Engineer: What stands out at this site on thymidylate kinase from Actinomycetes is a loop arginine, set beside a broad nonpolar surface made mostly by helices. Here are the two chains we begin with.
Target sequence: MALLGIDGGGKSSVAAALREGLEHAGHEVVDASTDVMFERAALGEGHPWESLHHIAEEGWRLYLRQPPAQSAVFTSGLLELTAYCVIRADVVEPALERGAVVLTDSFCLKNVVRTLRQAQFMEGCLREAVDQALRGVRTALSSPVLQPDVGLLLDADPALALRWRRAQRGGLEPGADLSVAGRPGDEAFVELQSALATELREAAGHWGWHVLSVDGRPLAETVSAALSHVREHPGLRGPR
Starting binder: MWSELWPIILQMAPQAFQYINQLLKKNDDDDEDDDEEALEILKKILKKIKKKVPEEDKEEYDKRVKKML

Predicted starting complex, target first:
């Protein structure tokens, strides 16, 4: 199953709660999120995509330069899709074959849209090329081989996400605002996350994913709704 | 599974090559070294993915990649 949502919208807390609830119900849970896979490969744990890891490190190094070249932003997008395909084939498929539940954060789309939309705020941007790439990624992720059995969108208000982040952290993670384009700070965070939220809503609507509104209610209510939806799915009603 | 996945990866790759080549053609490309490095990363990705392509598909894969270059 895949969990999608903007930065700061509670996705990590919901994912942790889903993992715990599924494990408590007797499922083996595999976290196949790209960030988890990067960390495991960096530790040299013999991970299936370890050979791609070094190319990924080269790509991220270019992306994290200040300022990055626009080409590095574009290359990061293709690298994200490629990593997701490798993870789908080499991590997700074996886990599903043994009867595990696979959880993936971001479904590739969040990171790619965030990265490519940052390019549109950079001077000299080739806007049509960015739009074309985003359409291509959306088409690729619509393929049945990449679509999850259960898709969830956490539809959070960017202003609420900002307030939660400021209450719990002193700073923003790289790429969550427009610092890559020379525009750091809260206004840039809200601008970028609003554009991202629009893209994610449209994609989730197209795919028929379940949408959970994050509208100022306690996060525990969102967690309960997510667990309830997941447990109704035939493949996730745990045999105990 | 890889028979379905390699065409998906190649669906996006032509736009990335075209975009970087447009940047490299600018007279005042201040980021020329990074743009060339980004292009080399794309080539490395396609080389790594070829190893995962089923043998019966490798000829078509090579044909599609050659058109990009």
């Amino acid at each position: 199953m895949a969990l999608l949502g903007i930065d700061g919208g509670g996705k990590s807390s919901v994912a942790a709660a889903l993992r715990e609830g599924l494990e408590h119900a007797g499922h083996e849970v595999v976290d196949a999120s790209t960030d988890v896979m990067f960390e495991r490969a960096a530790l040299g744990e013999g991970h299936p995509w370890e050979s791609l890891h070094h190319i990924a490190e080269e790509g991220w190094r270019l992306y994290l330069r200040q300022p990055p070249a626009q080409s590095a932003v574009f290359t990061s997008g293709l690298l994200e899709l490629t990593a997701y395909c490798v993870i789908r084939a080499d991590v997700v498929e074996p886990a599903l074959e043994r009867g595990a539940v696979v959880l993936t954060d971001s479904f590739c789309l969040k990171n790619v849209v965030r990265t490519l939309r940052q390019a549109q705020f950079m001077e000299g941007c080739l806007r049509e090329a960015v739009d074309q790439a985003l359409r291509g990624v959306r088409t690729a992720l619509s393929s049945p081989v990449l679509q999850p059995d259960v898709g969830l969108l956490l539809d959070a208000d960017p202003a609420l996400a900002l307030r939660w982040r400021r209450a719990q952290r002193g700073g923003l993670e790289p790429g969550a605002d427009l610092s890559v384009a020379g525009r750091p700070g809260d206004e840039a965070f809200v601008e970028l996350q609003s554009a991202l939220a629009t893209e994610l809503r449209e994609a989730a609507g197209h795919w028929g994913w379940h949408v959970l509104s994050v509208d100022g209610r306690p996060l525990a209510e969102t967690v309960s709704a997510a667990l309830s939806h997941v447990r109704e799915h035939p493949g996730l009603r745990g045999p105990r | 599974m890889w028979s379905e996945l390699w065409p998906i990866i190649l669906q996006m790759a032509p736009q990335a090559f075209q975009y970087i080549n447009q940047l490299l053609k600018k007279n005042d490309d201040d980021d020329e070294d990074d743009d060339e490095e980004a292009l080399e990363i794309l080539k490395k990705i396609l080389k790594k993915i070829k190893k995962k392509v089923p043998e019966e598909d490798k000829e078509e894969y090579d044909k599609r990649v050659k058109k990009m270059l």
What meets that arginine?

Analyst: It is the target's Arg65, and two acids from the binder's second helix, Asp34 and Glu37, form salt bridges with it. The binder's first helix covers much of the nonpolar surface: its Leu5, for example, lies against the target's Cys85, Ala89, Val145 and Leu146. Structures and outcomes alike are computed here; nobody has measured binding, so every verdict is a prediction. "The template" means the best design so far.

Engineer: The first round makes three edits to the binder: glycine in place of Trp2, valine in place of Ile41 and threonine in place of Ile49. What do the old residues do?

Analyst: Trp2, early in the first helix, covers the target's Cys85, Val86 and Ala89. In the second helix, Ile41 rests against Glu58, Leu62 and Thr75, and Ile49 against Thr82.

The edited design is predicted to bind more weakly, so the template stays. Gly2 makes no lasting contact, Val41 keeps Glu58 and Leu62 but not Thr75, and Thr49 only grazes Thr82. A likely contributor is glycine's lack of a side chain to cover what the tryptophan covered, though the three edits can't be separated.

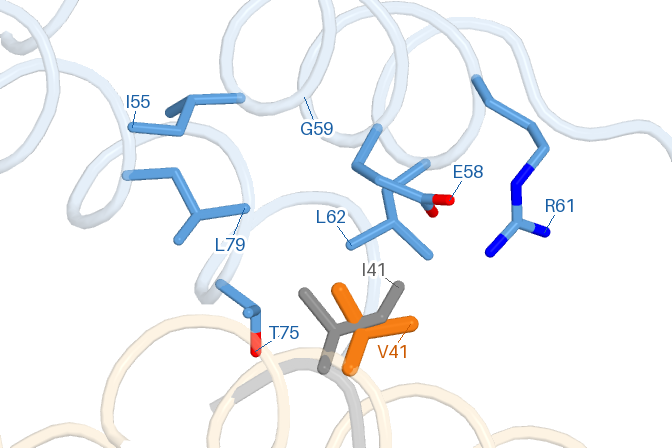
Valine in place of the binder's Ile41, with the old side chain gray, the new one orange and target residues including Glu58, Leu62 and Thr75 blue. Throughout, dashed lines are the polar contacts of just the one model drawn; the text counts only contacts that most of the models share.

Engineer: Next, aspartate in place of Leu5 and serine in place of Ala38. Both are on the binder's helices, so what is at stake?

Analyst: Leu5 has the four contacts already described, with Cys85, Ala89, Val145 and Leu146. Ala38, in the second helix, touches the target's Ser71.

The pair is predicted to weaken binding greatly, and the template is unchanged. The model finds no placement of this variant that can be trusted, so no new contacts can be read. One plausible reason is that aspartate puts a negative charge where the target offers mainly nonpolar surface.

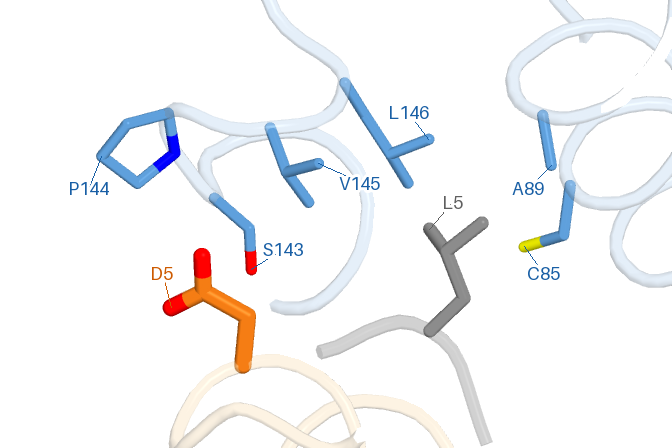
Aspartate in place of the binder's Leu5, laid onto the earlier design's pose, near the target's Cys85, Ala89, Val145 and Leu146.

Engineer: This round puts tyrosine in place of Gln15, aspartate in place of Glu37 and isoleucine in place of Lys48. Where do those three start from?

Analyst: Gln15, in the first helix, only grazes the target's Phe74 and Gln132. Glu37 touches Leu62 and pairs with Arg65. Lys48, further along the second helix, lies against Ser51 and Ile55.

The modelled interface improves, and all three edits carry forward into a new template. Tyr15 now rests against Gln132, Ala133 and Gly136, while Ile48 meets Ser51 and His54. Asp37 has no lasting contact in this model. Elsewhere, the binder's Tyr19 gains a hydrogen bond to the backbone of Leu126. The tyrosine's larger, aromatic side chain probably helps by covering more of the target, but no edit was tested alone.

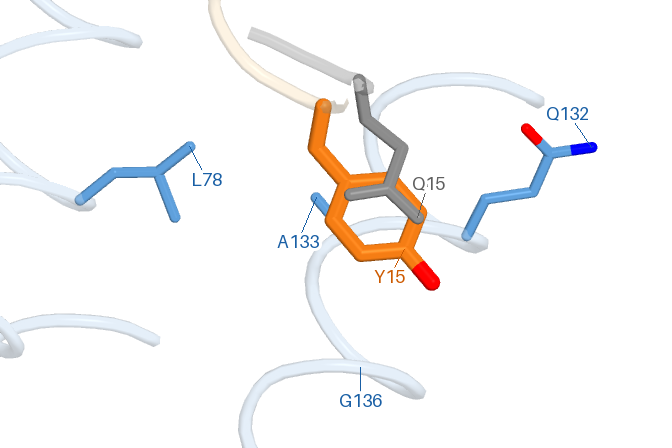
Tyrosine in place of the binder's Gln15, beside the target's Leu78, Gln132, Ala133 and Gly136.

Engineer: On that template, arginine replaces Leu5 and tyrosine replaces Asp34. Does a positive charge at position 5 face anything useful?

Analyst: The target has both signs nearby, Arg88 and Glu93. The old Leu5 makes its usual nonpolar contacts, and Asp34 touches Arg65 and Ala69 while pairing with Arg65.

This design is predicted to bind far more weakly; the template stands. Arg5 does form a salt bridge with Glu93 and a hydrogen bond to the backbone of Val145, but it sits close to the like-charged Arg88 and loses Cys85 and Ala89. Tyr34 still touches Arg65, without the salt bridge. Losing that charge pairing may be part of the cost, alongside the change at position 5.

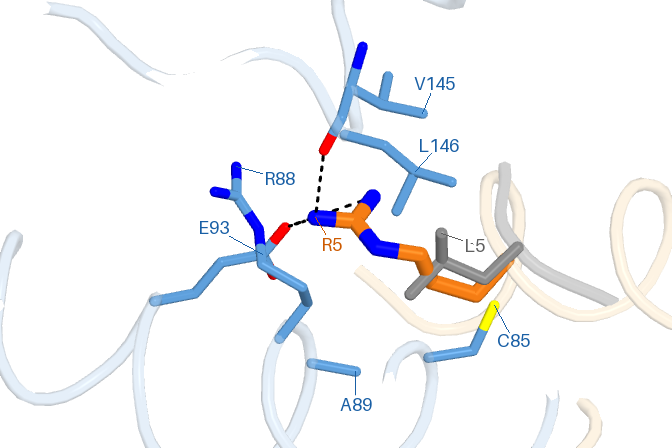
Arginine in place of the binder's Leu5, near the target's Arg88, Glu93, Val145 and Leu146.

Engineer: Now two milder-looking edits in the first helix, histidine in place of Glu4 and leucine in place of Ile20. What do those side chains touch?

Analyst: Glu4 lies against the target's Val145. Ile20 makes only slight contact with Ser71 and Thr75.

The edits are predicted to impair binding, and neither is kept. Yet His4 still meets Val145, and Leu20 rests more firmly against Ser71. The binder's Tyr19 loses its hydrogen bond to the Leu126 backbone, but the local contacts don't clearly explain the result.

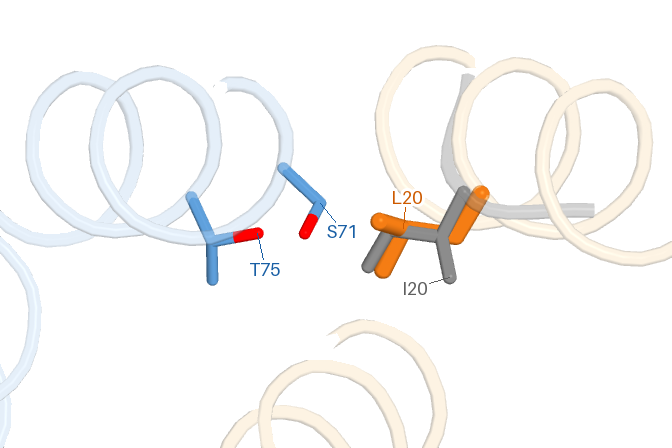
Leucine in place of the binder's Ile20, near the target's Ser71 and Thr75.

Engineer: This round tries proline in place of Leu5, serine in place of Asp34 and aspartate in place of Leu42. What does Leu42 add to the picture?

Analyst: It sits in the second helix against the target's Thr75. Leu5 still has its nonpolar neighbours, and Asp34 its salt bridge with Arg65.

The modelled interface deteriorates sharply, leaving the template as it was. Again the model gives no dependable placement, so the new contacts are unknown. Proline tends to disrupt helices, which may matter at position 5, but the other two edits could also contribute.

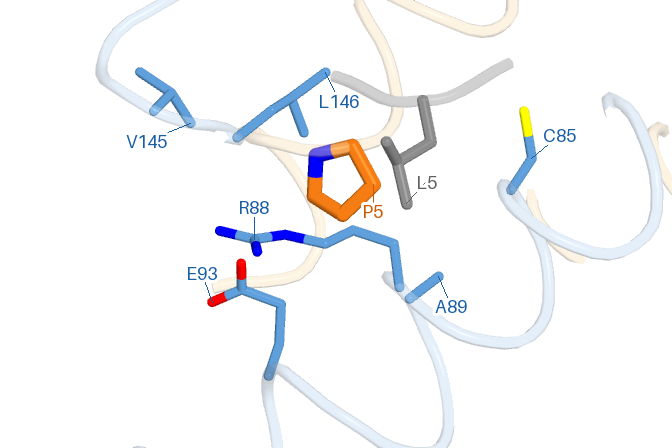
Proline in place of the binder's Leu5, with the target's Cys85, Ala89, Val145 and Leu146 among the residues drawn.

Engineer: Next come histidine in place of Met1 and tryptophan in place of Tyr15. Is there room to trade one aromatic for another?

Analyst: Tyr15 lies against the target's Gln132, Ala133 and Gly136. Met1, in the loop before the first helix, touches Arg88, Ala89, Glu93 and Val145.

The pair is predicted to weaken binding by a wide margin, and the template holds. Trp15 keeps all three of the tyrosine's contacts. His1 makes hydrogen bonds to Glu93, one of them from its own backbone, but leaves Arg88 and Ala89. These contacts don't account for so large a loss.

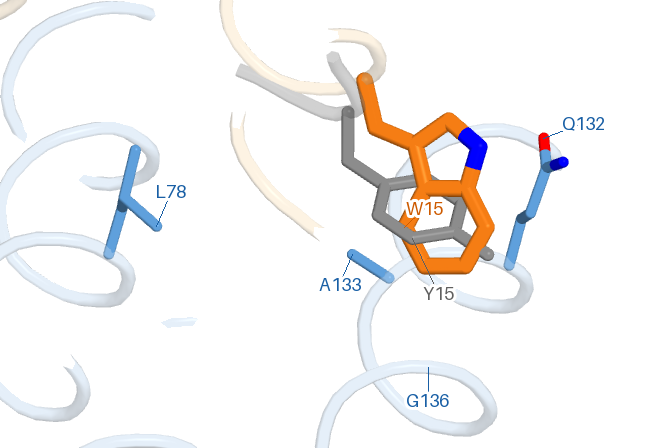
Tryptophan in place of the binder's Tyr15, beside the target's Leu78, Gln132, Ala133 and Gly136.

Engineer: The first helix then takes three edits: methionine in place of Ile8, leucine in place of Ala16 and glutamate in place of Tyr19. Which has the most contact to lose?

Analyst: Tyr19. It hydrogen-bonds to the target's Gln70 and to the backbone of Leu126, and lies against Phe74, Ala129 and Val130. Ile8 touches Ala140 and Leu146; Ala16 only brushes Phe74 and Leu78.

The design is predicted to bind far more weakly, so none of the three is adopted. Glu19 keeps only Ala129. Leu16 gains firmer contact with Phe74 and Leu78, and Met8 shifts to Tyr84 and Ala140. Glutamate has no aromatic ring to fill the tyrosine's place, a likely contributor among the three edits.

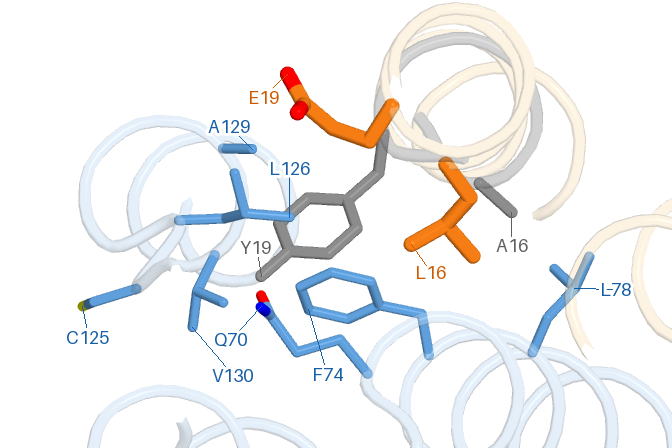
Glutamate in place of the binder's Tyr19 and leucine in place of its Ala16, near the target's Gln70, Phe74, Leu78 and Leu126.

Engineer: What about lysine in place of Ala16, together with threonine in place of Ile20?

Analyst: Both old side chains make light contact: Ala16 with the target's Phe74 and Leu78, Ile20 with Ser71 and Thr75.

Binding is predicted to weaken, and the template remains in place. Lys16 still only grazes its neighbours, now including Thr75, while Thr20 barely reaches Ser71. Tyr19 also loses its hydrogen bond to the Leu126 backbone. Lysine's charge may gain little beside Phe74 and Leu78, though the threonine edit can't be ruled out.

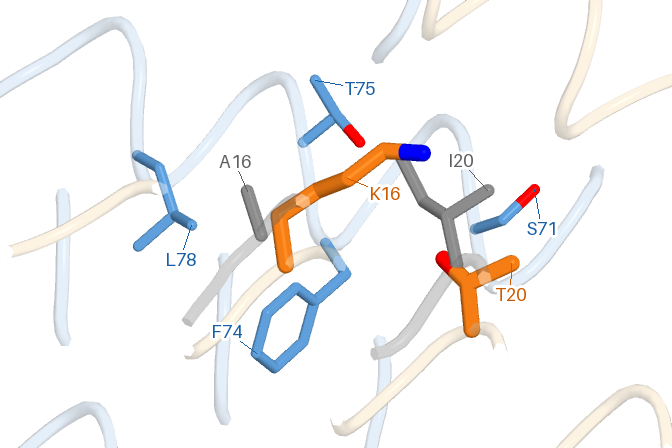
Lysine in place of the binder's Ala16 and threonine in place of its Ile20, near the target's Ser71, Phe74, Thr75 and Leu78.

Engineer: This round uses methionine in place of Lys26, phenylalanine in place of Ile49 and methionine in place of Lys52. What are the two lysines doing?

Analyst: Lys26, in the loop between the helices, only skims the target's Gly124 and Leu126. Lys52, late in the second helix, lies against Val86 and pairs with Asp90. Ile49 rests against Thr82.

The modelled interface becomes much worse, and the edits are dropped. Met26 settles against Leu126, Phe49 just grazes Thr82 and Val86, and Met52 touches His47 and Val86. Methionine carries no charge to pair with Asp90, which may explain part of the loss.

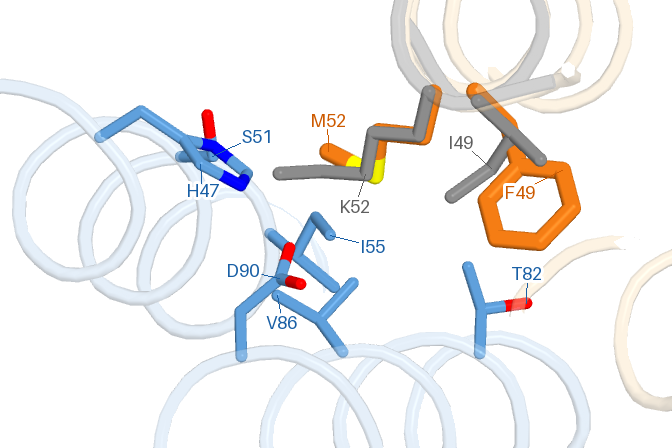
Methionine in place of the binder's Lys52 and phenylalanine in place of its Ile49, near the target's His47, Thr82, Val86 and Asp90.

Engineer: Now arginine in place of Lys26, with valine in place of Ala38. How well placed are the old residues?

Analyst: Neither is firmly engaged. Lys26 skims Gly124 and Leu126 on the target, and Ala38 lightly touches Leu62, Ser71 and Thr75.

The design is predicted to bind more tightly, so both edits join the template. Arg26 forms a hydrogen bond to the backbone of Gly124. Val38 rests against Leu62, Ser71, Ala72 and Thr75. Valine's larger nonpolar side chain probably helps cover this patch, but the arginine may deserve some of the credit.

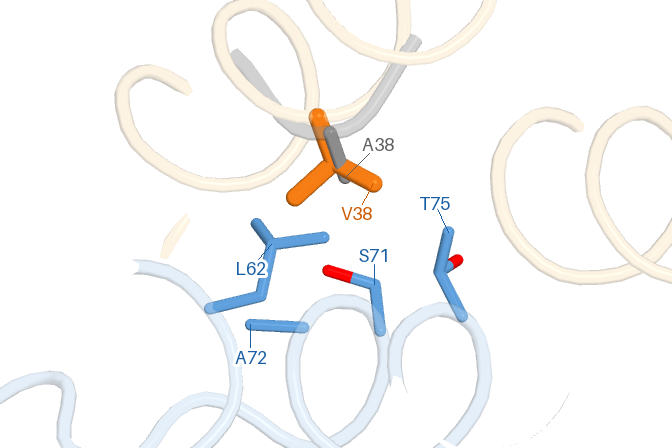
Valine in place of the binder's Ala38, beside the target's Leu62, Ser71, Ala72 and Thr75.

Engineer: With those in place, the next edits are tryptophan in place of Tyr15, glutamate in place of Arg26 and serine in place of Asp37. What does each stand to change?

Analyst: Tyr15 now also reaches the target's Phe74, besides Gln132, Ala133 and Gly136. Arg26 has its hydrogen bond to the Gly124 backbone, and Asp37 now pairs with Arg65.

Together they are predicted to impair binding; the template is kept. Trp15 retains Gln132 and Ala133 only, Glu26 merely grazes the loop, and Ser37 makes no lasting contact. Serine has no charge to offer Arg65, one probable cost among several.

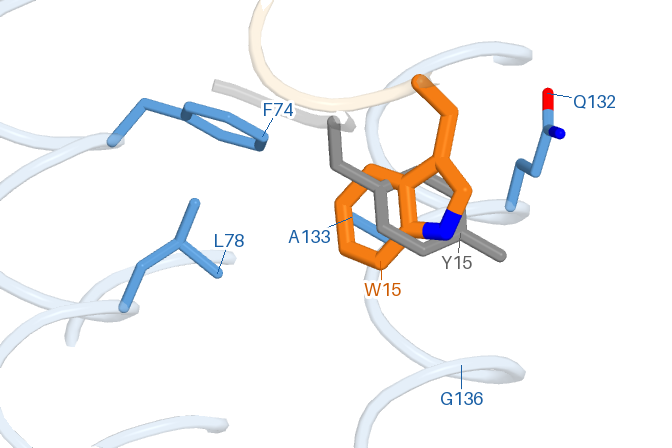
Tryptophan in place of the binder's Tyr15, near the target's Phe74, Gln132, Ala133 and Gly136.

Engineer: The next round has tryptophan in place of Met12, glutamate in place of Asp37 and asparagine in place of Ile45. What surrounds Met12 and Ile45?

Analyst: Met12, in the first helix, lies against the target's Leu81, Gly136 and Val137. Ile45, in the second, touches Ile55, Glu58 and Leu79. Asp37 pairs with Arg65.

This version is predicted to bind more weakly, and nothing carries over. Trp12 meets Leu81 and Ala140 but leaves Gly136 and Val137. Asn45 hydrogen-bonds to Glu58 yet loses Ile55, and Glu37 only brushes Arg61. Polar asparagine may suit the nonpolar part of its surroundings less well than isoleucine.

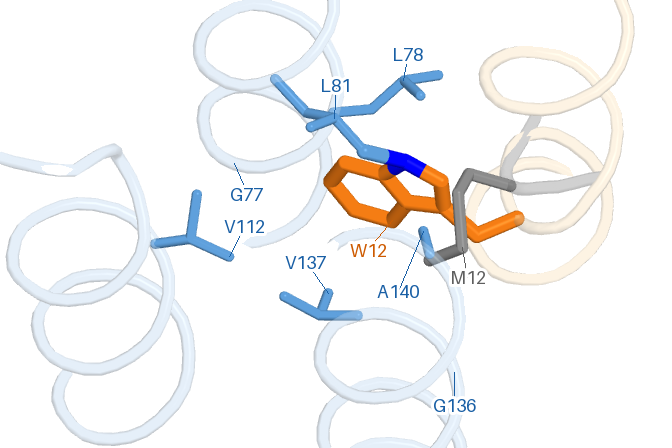
Tryptophan in place of the binder's Met12, near the target's Leu81, Gly136, Val137 and Ala140.

Engineer: Suppose position 12 takes phenylalanine instead of Met12, with glutamine in place of Tyr15 and glutamate in place of Asp37?

Analyst: The old contacts are those of the template: Met12 on Leu81, Gly136 and Val137, Tyr15 on Phe74, Gln132, Ala133 and Gly136, and Asp37 paired with the target's Arg65.

The modelled interface deteriorates, so the template is retained. Phe12 keeps the methionine's contacts and adds Leu78 and Ala140. Gln15 hydrogen-bonds to the backbone of Ala133 but gives up the broader contact, and Glu37 pairs with Arg61 instead of Arg65. The likeliest cost is the tyrosine's lost nonpolar surface, although this remains a combined result.

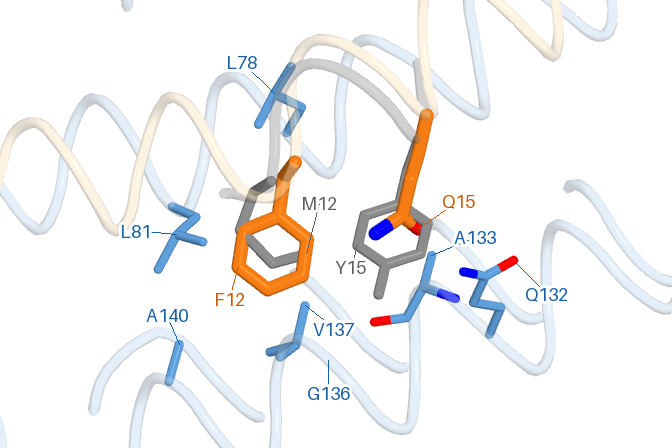
Phenylalanine in place of the binder's Met12 and glutamine in place of its Tyr15, near the target's Leu81, Gln132, Ala133 and Val137.

Engineer: Next, threonine in place of Tyr19, isoleucine in place of Leu23 and asparagine in place of Ile41. What holds those positions now?

Analyst: Tyr19 hydrogen-bonds to the target's Gln70 and the Leu126 backbone, and also rests against Ser71, Phe74 and Ala129. Leu23, one turn on, touches Gln70, Ser71 and Leu126. Ile41 meets Glu58 and Leu62.

Binding is predicted to weaken, with no change to the template. Thr19 keeps Phe74 and Leu126 but neither hydrogen bond, Ile23 keeps Ser71 alone, and Asn41 bonds to Glu58 and Arg61 while leaving Leu62. Threonine is probably too small to replace the tyrosine's reach.

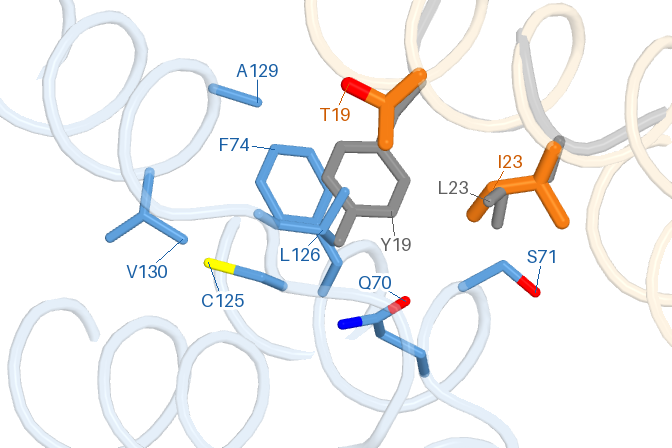
Threonine in place of the binder's Tyr19 and isoleucine in place of its Leu23, near the target's Gln70, Ser71, Phe74 and Leu126.

Engineer: Now lysine in place of Asn21 and valine in place of Ile41. Does Asn21 touch the target at all?

Analyst: It makes no lasting contact. Ile41 rests against the target's Glu58 and Leu62.

Predicted binding is about the same, so the template stays. Val41 keeps both contacts, and Lys21 makes none. Valine is also nonpolar, which may be why it is tolerated here.

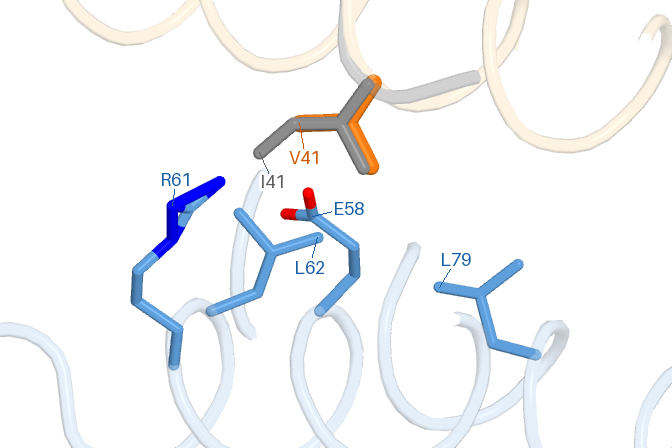
Valine in place of the binder's Ile41, near the target's Glu58, Arg61, Leu62 and Leu79.

Engineer: This round combines phenylalanine in place of Met12, glutamine in place of Tyr15 and phenylalanine in place of Tyr19. How much of Tyr19 survives that edit?

Analyst: Its ring remains, but not the hydroxyl. In the template, Tyr19 has both its hydrogen bonds and its contacts around Phe74 and Leu126; Met12 and Tyr15 also keep their places on the target.

The trio is predicted to impair binding, and the template is unaltered. Phe19 holds the old nonpolar contacts but loses both hydrogen bonds, as expected without a hydroxyl. Gln15 again bonds to the Ala133 backbone with less contact around it, and Phe12 meets Leu78, Leu81 and Ala140. The shares of blame can't be divided.

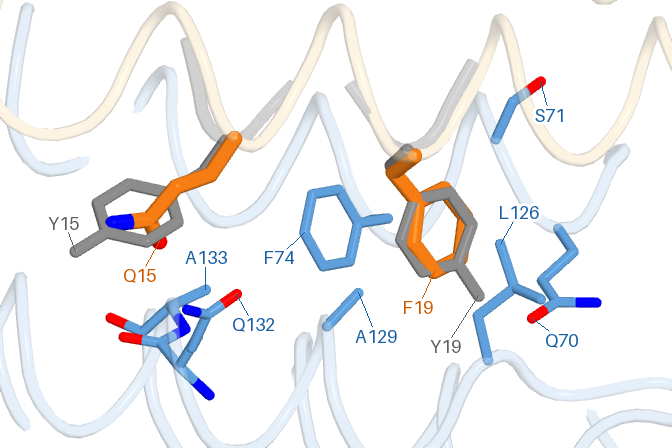
Phenylalanine in place of the binder's Tyr19 and glutamine in place of its Tyr15, near the target's Gln70, Phe74, Leu126 and Ala133.

Engineer: And glutamine in place of Glu4, with leucine in place of Ala13?

Analyst: Glu4 lies against the target's Val145, and Ala13 has no lasting contact.

The outcome is predicted to be level with the template, which is therefore kept. Gln4 still meets Val145, and Leu13 only grazes Leu78, Leu79 and Thr82. The negative charge at position 4 seems to matter little here, since glutamine keeps the same contact.

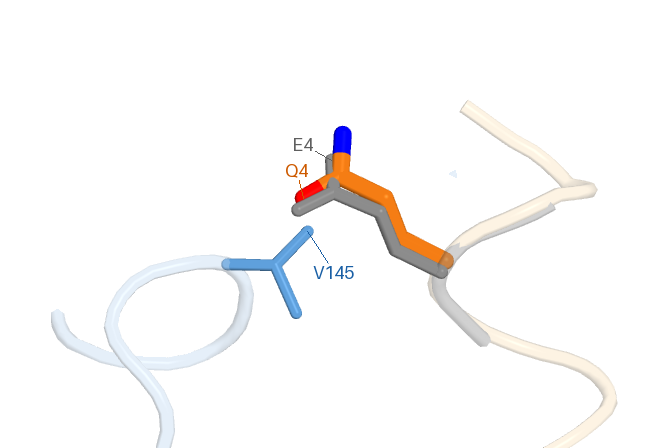
Glutamine in place of the binder's Glu4, near the target's Val145.

Engineer: Which sequence stands at the end?

Analyst: The template from the round that brought in Arg26 and Val38. It also carries Tyr15, Asp37 and Ile48, and is predicted to bind far more tightly than the starting design.
Final binder: MWSELWPIILQMAPYAFQYINQLLKRNDDDDEDDDEDVLEILKKILKIIKKKVPEEDKEEYDKRVKKML

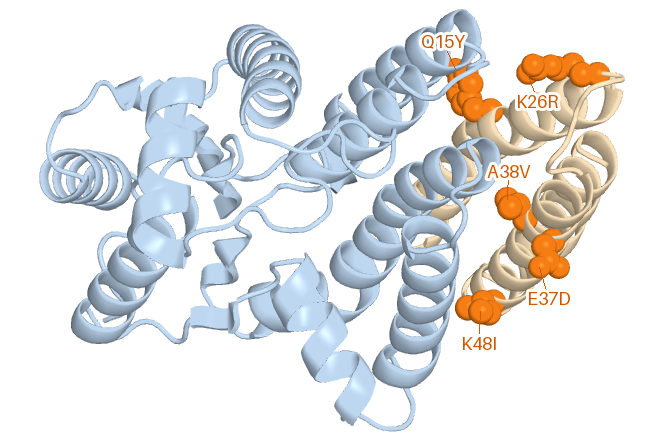
The whole final complex, with the target pale blue, the binder pale orange and the side chains that differ from the start shown as orange spheres.

Engineer: What does this target want from a binder?

Analyst: The predictions favor a nonpolar first helix with well-placed tyrosines. Keep leucine at position 5, facing Cys85, Ala89, Val145 and Leu146; aspartate, arginine and proline there all accompany large losses, though always with other edits. Tyrosine looks best at 15, where tryptophan and glutamine appear only in weaker combinations. At 19, tyrosine offers both a ring and hydrogen bonds to Gln70 and Leu126, and no substitute tried keeps both. Methionine at 12 is the safer choice over larger aromatics.

On the second helix, favor valine at 38 and a nonpolar residue at 41, where valine can stand in for isoleucine. Isoleucine at 48 belongs to a successful combination. Keep acids at 34 and 37 for Arg65, with aspartate preferred at 37 more tentatively, and lysine at 52 for Asp90. In the connecting loop, arginine at 26 can reach the Gly124 backbone.

Avoid charge in the nonpolar patch around position 5, and avoid stripping away the charges that pair with Arg65 and Asp90. Since every round combined edits, these are leanings for each position, not isolated effects.